# Shaping a nanobody against a STAS-like domain

Our target is a STAS-like domain-containing protein from Bacillota, and the sequence we use may be just one domain of it. The site is a mix of helices and loops, and the binder is a nanobody. All structures and outcomes here are predictions, with no binding measurements behind them.

The target sequence: MNNSNSIKLVFDKTITRLAGYPYGEEIYEKQVKDHIDIQKPCTIYFPKNIESIASSFVQGFFSQIIDIIGFQGIEDNISIVSSSEELSEEILKMLI

The starting nanobody: QVQLVESGGGVVQAGGSLRLSCAASGSTDGIFLSAWYRQAPGNVRRLVAAIVAKSGTTNYEDSVRGRFTISRDNAENTVSLQMNSLKPEDTAIYYCNVKYDDPARGDEGESWGQGTQVTVSS

Folding the sequences together gives this model.
């Protein structure tokens, strides 16, 4: 991926809310882990049908990322794009 | 479903140390994040430190980094905050917080302790 270090997450189109720590871990493992370089600036896209996300999902999804680059590394490298700017900001705030 | 009890607060001279403890009971298996917050008079409650239950990775407010240490004992379901080199500006009510998966509600839960006072005199 020449000028993009990004991944678009895929979910069943009928799903509108993401919740659950193990589910967050699974999505990271299956869709992100080997597909982008989190030690460089990168973007993670949540599809438009996702309207809300629980902090349990966020914590599970980011758990291995936190282990590798820490909370500061997430602030420095990870951009979130989702159905709205408001949701994108909420996702990052849910880490704490 | 998760109840929290803090202990260890008190009055201490500047430069001294205190250790806060937070015991969790109830449905504790789902806890994924534990934290300490504090609230000084006239201020909002602010994060002091957090620890991820699975990995043990920690996060600290800048003003306490290097002085405070958060730790978690999974076997006893306790989280502790070791506070060294205390300053008068650390004076606050300290609150334990946990976030957990709540399968019965199909979502997540959050619990707070009632708070423990820490007063640092100059």
């Amino acid at each position: 991926m020449n000028n993009s270090n990004s991944i678009k997450l895929v979910f069943d189109k009928t799903i509108t809310r993401l919740a659950g720590y193990p589910y967050g871990e699974e999505i990271y493992e299956k869709q992100v882990k080997d597909h982008i370089d989190i030690q460089k600036p990168c973007t993670i896209y949540f599809p438009k049908n996702i309207e809300s996300i629980a902090s349990s999902f966020v914590q599970g999804f980011f758990s291995q990322i936190i282990d590798i680059i820490g909370f500061q590394g997430i602030e420095d490298n990870i951009s979130i794009v989702s159905s709205s700017e408001e949701l994108s900001e909420e996702i990052l705030k849910m880490l704490i | 479903q998760v109840q929290l009890v803090e202990s260890g607060g008190g009055v201490v001279q500047a430069g001294g140390s205190l250790r806060l403890s937070c015991a969790a009971s109830g449905s504790t298996d789902g806890i994924f994040l534990s934290a300490w917050y504090r609230q000084a008079p006239g201020n909002v409650r602010r994060l002091v430190a957090a620890i991820v239950a699975k990995s043990g990775t920690t996060n600290y407010e800048d003003s306490v980094r290097g002085r405070f240490t958060i730790s978690r004992d999974n076997a006893e379901n306790t989280v502790s905050l070791q506070m060294n080199s205390l300053k008068p500006e650390d004076t606050a009510i300290y609150y334990c917080n946990v976030k957990y998966d709540d399968p019965a509600r199909g979502d997540e839960g959050e619990s707070w302790g009632q708070g423990t006072q820490v007063t640092v005199s100059s």

Numbering runs sequentially along each chain, without an antibody scheme. On the target, the site offers polar side chains such as R17, E25, S55, S56, S63 and D67, alongside the hydrophobic Y21, I66, F71 and I96. Each design makes its replacements in the nanobody, building on the best design so far, and is compared with it.

## Design 1: T57->M and K99->N

We begin with T57->M in CDR2 and K99->N in CDR3, a pair predicted to be damaging. T57 rests against the target's I66 and hydrogen-bonds to its D67, while K99 only grazes the target. Methionine lacks threonine's hydroxyl, which might matter, but the variant has no reliable binding pose and we cannot separate the two replacements. We keep the starting design.

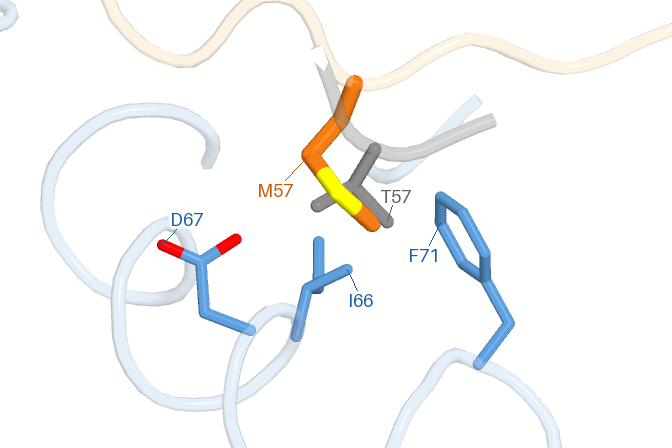
T57->M beside the target's I66, D67 and F71, with the old side chain gray, the new one orange and target residues blue. Here and below, any dashes link polar atoms that lie close in one sampled model; the description keeps to bonds found in a majority of the models.

## Design 2: E108->D

With E108->D in CDR3, predicted binding is stronger. Glutamate hydrogen-bonds to the backbone of the target's S55 and S56 and to the S55 side chain. Aspartate keeps those bonds, adds one to the S56 side chain and fits against A54 as well, although the nanobody's D101 loses its own bond to S56. The shorter acid seems to sit more snugly against these serines. This becomes the best design so far.

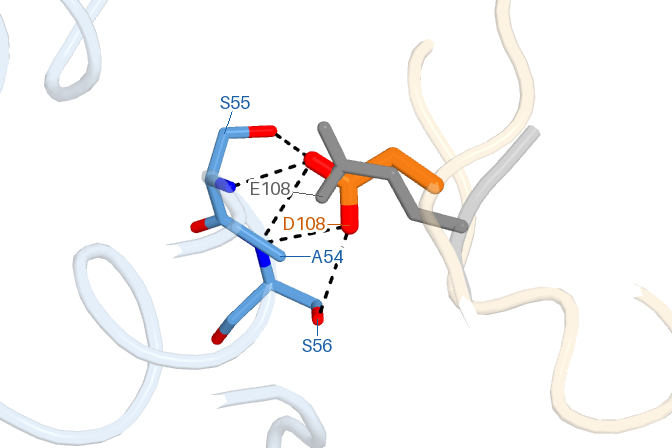
E108->D with the target's A54, S55 and S56.

## Design 3: T57->A and K99->N

Combining T57->A with K99->N comes out behind in the prediction. Alanine cannot hydrogen-bond to the target's D67 and offers less surface to I66, but no dependable pose emerges to confirm this. Since design 1 also contains K99->N, that replacement could account for both results. We drop the pair.

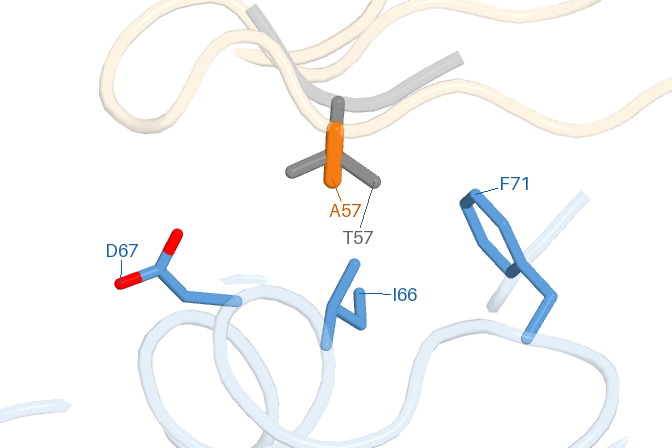
T57->A with the target's I66, D67 and F71.

## Design 4: F32->Y

In CDR1, F32->Y is predicted to be tolerated, with little change either way. Phenylalanine lies against the target's Y21, S55, S56 and Q59. Tyrosine keeps most of that packing, giving up S55 and adding a hydrogen bond to the S56 backbone. The ring they share probably does the main work, and F32 stays.

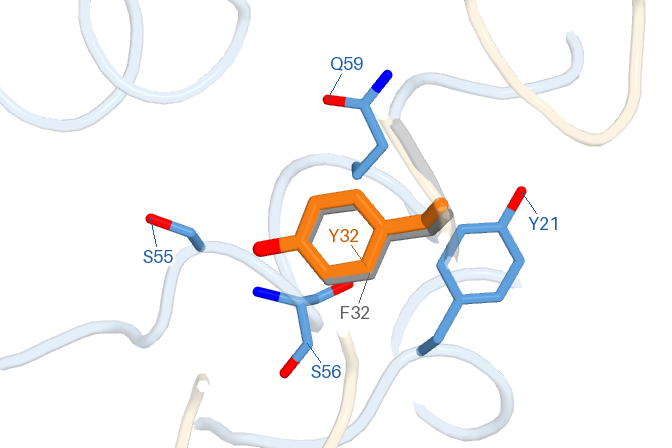
F32->Y among the target's Y21, S55, S56 and Q59.

## Design 5: K99->L

K99->L is predicted to destabilize the complex severely. Lysine only brushes the target's S55, M94 and I96, and with leucine the nanobody cannot be placed with confidence. Such light contacts do not explain the loss; perhaps the charge matters, or lysine supports the shape of CDR3. We retain K99, now a stronger suspect in designs 1 and 3.

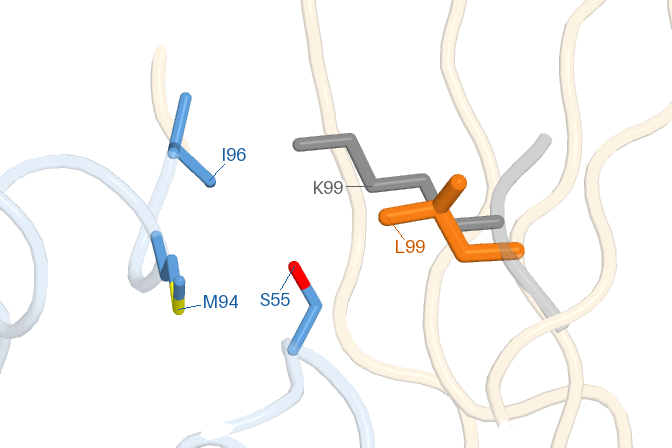
K99->L near the target's S55, M94 and I96.

## Design 6: D108->Y

Predicted binding is far weaker with D108->Y. Aspartate fits against the target's A54 and hydrogen-bonds to S55 and S56, whereas the tyrosine variant has no convincing pose. A bulky ring probably cannot stand in for a compact carboxylate that accepts several hydrogen bonds at once. D108 remains.

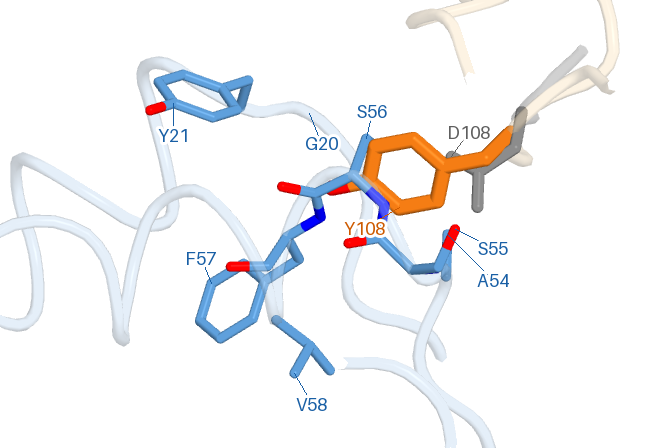
D108->Y, with the variant overlaid on the earlier pose, near target residues including Y21, A54, S55 and S56.

## Design 7: A53->V and S55->Q

Two CDR2 replacements, A53->V and S55->Q, together come out ahead in the prediction. Position 53 makes no lasting target contact with either side chain. At the nanobody's position 55, serine's hydrogen bond to the target's D67 gives way to a glutamine that reaches the S63 backbone and leans on I66.

Elsewhere, the nanobody's K54 gains a bond to the target's S63 and D101 meets G20, while L47, V52 and T57 lose hydrophobic contacts. Glutamine's reach may help, but valine could also act by shaping the loop. We carry both forward.

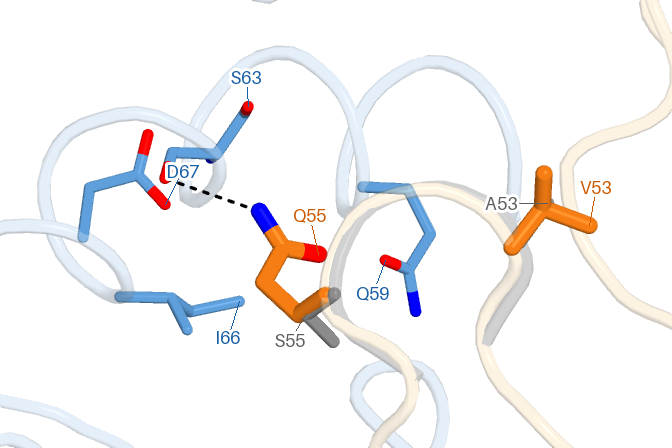
S55->Q and A53->V, with the old binder overlaid on the new pose, and the target's Q59, S63, I66 and D67.

## Design 8: F32->E and G106->N

F32->E, paired with G106->N in CDR3, is predicted to be highly damaging. The first puts a charge where a ring rests on the target's Y21 and Q59. The second adds a side chain to a flexible glycine that only skims the target's A19. Either could be responsible, and there is no trustworthy pose to tell us which. Neither is kept.

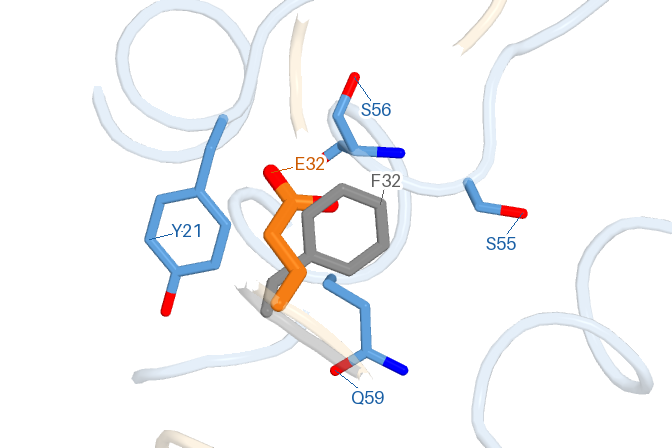
F32->E, with the variant overlaid on the earlier pose, among the target's Y21, S55, S56 and Q59.

## Design 9: Q55->N

Shortening the amide with Q55->N makes predicted binding weaker. Asparagine still hydrogen-bonds to the target's S63 backbone but rests on D67 instead of I66. The nanobody also loses K54's bond to S63 and D101's contact with G20. In this setting the shorter side chain seems to support a poorer fit, so Q55 stays.

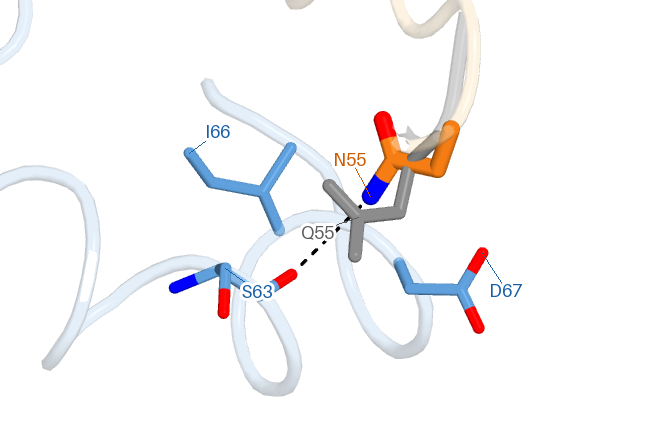
Q55->N, with the old binder overlaid on the new pose, beside the target's S63, I66 and D67.

## Design 10: Q55->N and D107->G

Q55->N together with D107->G in CDR3 is predicted to be advantageous. D107's salt bridge to the target's R17 disappears, and the glycine backbone hydrogen-bonds to both the backbone and the side chain of the target's S56. N55 now bonds to the target's D67, leaving S63 and I66. The nanobody's L47, V52 and T57 recover their hydrophobic contacts, while K54 loses its bond to S63 and D108 its bonds to S56.

This differs from design 9 only at position 107, so we can credit D107->G for the turnaround. Backbone pairing with S56 appears to be worth more than that salt bridge. Both replacements enter the best design so far.

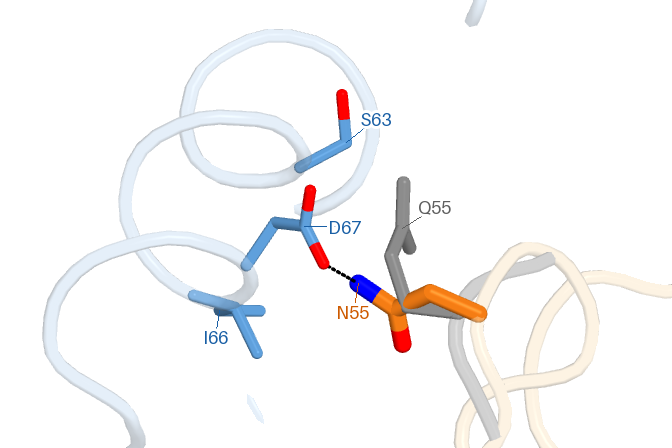
Q55->N next to the target's S63, I66 and D67, with the old binder overlaid on the new pose.

## Design 11: N55->H

N55->H is predicted to stabilize the complex. Histidine gives up asparagine's hydrogen bond to the target's D67 but still lies against that residue, and it bonds to both the backbone and the side chain of S63. Its small, polar ring seems well suited to packing and hydrogen bonding at once. We adopt H55.

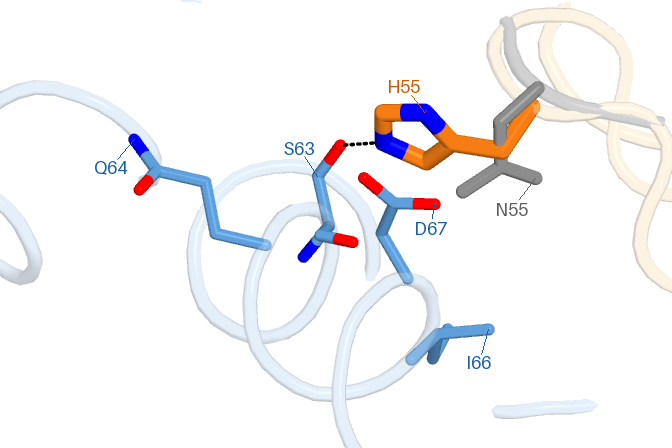
N55->H with the target's S63, Q64, I66 and D67.

## Design 12: F32->W

F32->W comes out far behind in the prediction. Phenylalanine nestles among the target's Y21, S55, S56 and Q59, but tryptophan yields no reliable pose. Given the result with tyrosine, the space probably admits a single ring and is too tight for a fused pair. We keep F32.

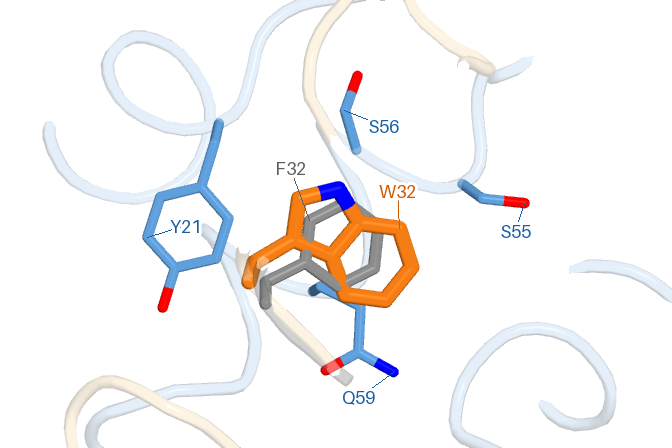
F32->W among the target's Y21, S55, S56 and Q59.

## Design 13: H55->Y and G106->V

With H55->Y and G106->V, predicted binding is much weaker. At this stage H55 bonds to the target's S63, and the G106 backbone bonds to its R17. Tyrosine may be too long to reproduce the first contact, and branched valine may restrict the backbone needed for the second. The pose is too uncertain to apportion the loss, and both are discarded.

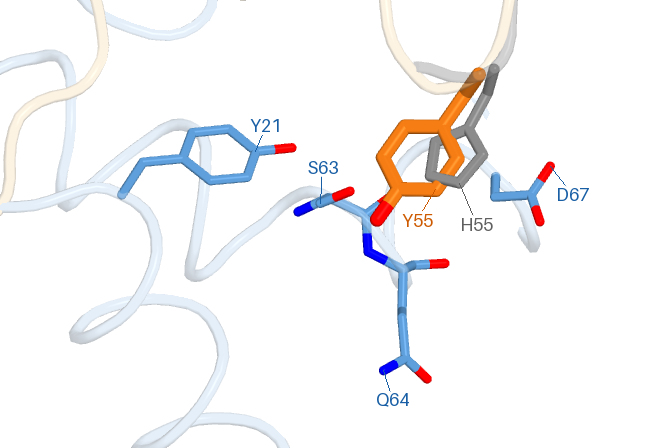
H55->Y, with the variant overlaid on the earlier pose, near the target's Y21, S63, Q64 and D67.

## Design 14: K54->R and G107->Y

The combination of K54->R in CDR2 and G107->Y is predicted to be damaging. Arginine preserves lysine's salt bridge to the target's E25 and adds contact with Y21. Tyrosine preserves the backbone bonds to the target's S56 and adds packing on A19 and G20, while the nanobody's D101 loses touch with G20. These contacts do not readily explain the setback. The best design so far is unchanged.

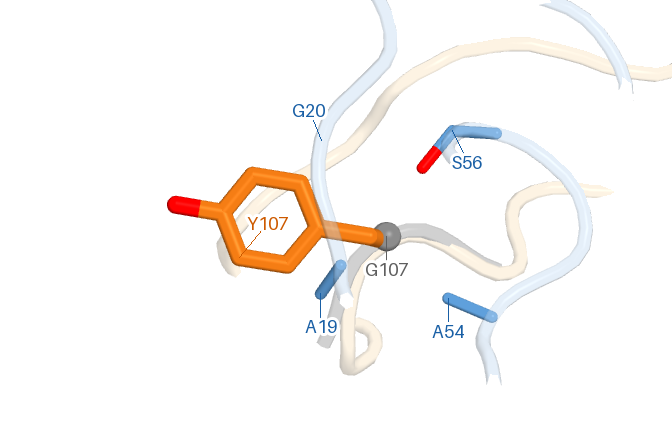
G107->Y with the target's A19, G20, A54 and S56.

## Design 15: G106->P

G106->P is predicted to destabilize the complex greatly. Glycine's backbone hydrogen bond to the target's R17 is lost, proline makes no stable contact, and the nanobody's D101 no longer bonds to the target's S56. Proline's rigid ring probably forces the loop out of its binding shape. G106 stays.

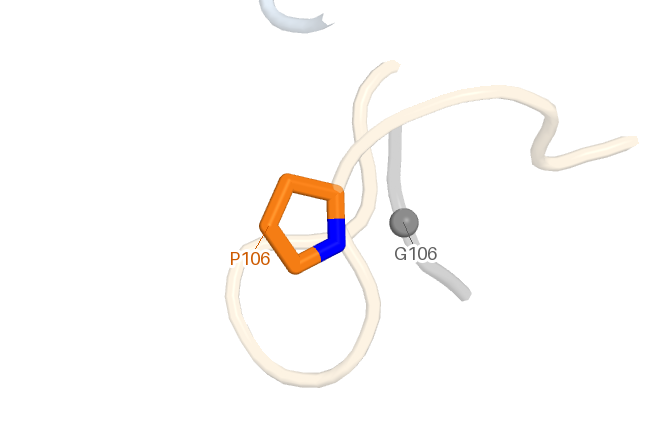
G106->P, with the old binder overlaid on the new pose and no target residues drawn.

## Design 16: T28->V and G107->D

T28->V in CDR1, combined with G107->D, falls well behind in the prediction. Position 28 has no steady hold on the target before or after. D107 regains the salt bridge to the target's R17 but forfeits the backbone bonds to S56. The nanobody's G106 and D108 both lose R17, and D108 takes over from D101 in bonding to S56.

Aspartate at 107 seems to rearrange the loop's contacts unfavorably, in line with design 10, though we cannot exclude an effect of T28->V. We keep neither.

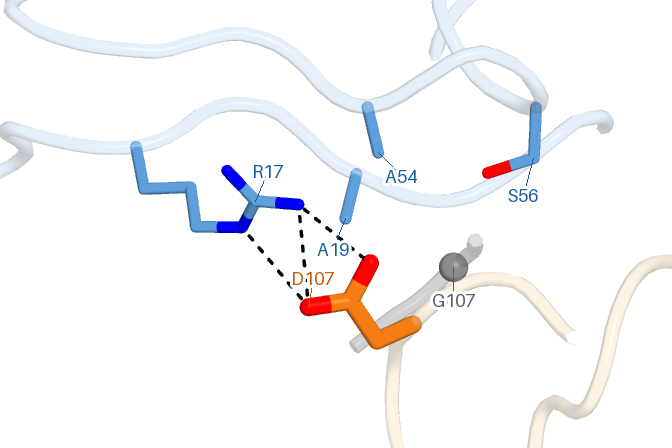
G107->D with the target's R17, A19, A54 and S56.

## Design 17: G107->Y

On its own, G107->Y is predicted to be tolerated, leaving binding about the same. The backbone bonds to the target's S56 survive, and the ring's added contact with A19 and G20 brings no clear gain. So this position can take a large side chain, apparently as long as the backbone pairing holds. It also points to K54->R as the cost in design 14, at least alongside Y107. We retain G107.

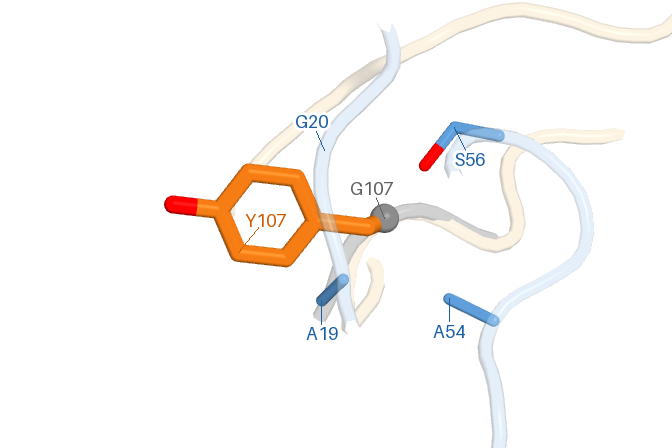
G107->Y alongside the target's A19, G20, A54 and S56.

## What this target wants from a binder

The best design overall is design 11, which carries A53->V, S55->H, D107->G and E108->D. Its predicted binding is far stronger than that of the starting nanobody, and its interface is modelled with confidence.

The final sequence: QVQLVESGGGVVQAGGSLRLSCAASGSTDGIFLSAWYRQAPGNVRRLVAAIVVKHGTTNYEDSVRGRFTISRDNAENTVSLQMNSLKPEDTAIYYCNVKYDDPARGGDGESWGQGTQVTVSS

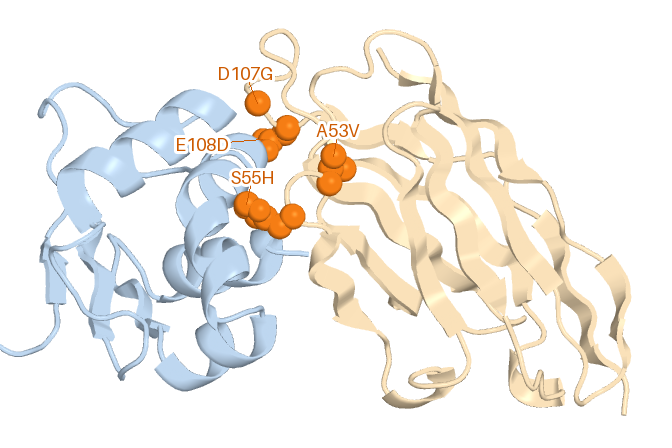
The whole final complex, with the target pale blue, the nanobody pale orange and side chains that differ from the start as orange spheres.

The predictions favor a CDR3 that hydrogen-bonds closely to the target's R17, S55 and S56. That means glycine at 106, a residue at 107 that permits backbone pairing, such as glycine or tyrosine, and a short acid at 108 that bonds to S55 and forms a salt bridge with R17. The nanobody's D101 adds bonds to the target's Y21 backbone and S56.

In CDR1, they favor a single aromatic ring at 32, against the target's Y21 and Q59. In CDR2, they favor lysine at 54 facing the target's E25, and histidine at 55 facing its S63 and D67. The nanobody's L33, L47, V52, T57 and N59 cover the hydrophobic patch of I66, F71 and I96, though their individual importance is not established.

The predictions argue against tryptophan at 32, proline at 106, tyrosine at 108, and probably aspartate at 107 and arginine at 54. They also favor leaving K99 in place, light as its contacts are. For this target, close-fitting hydrogen bonds appear to count for more than added bulk.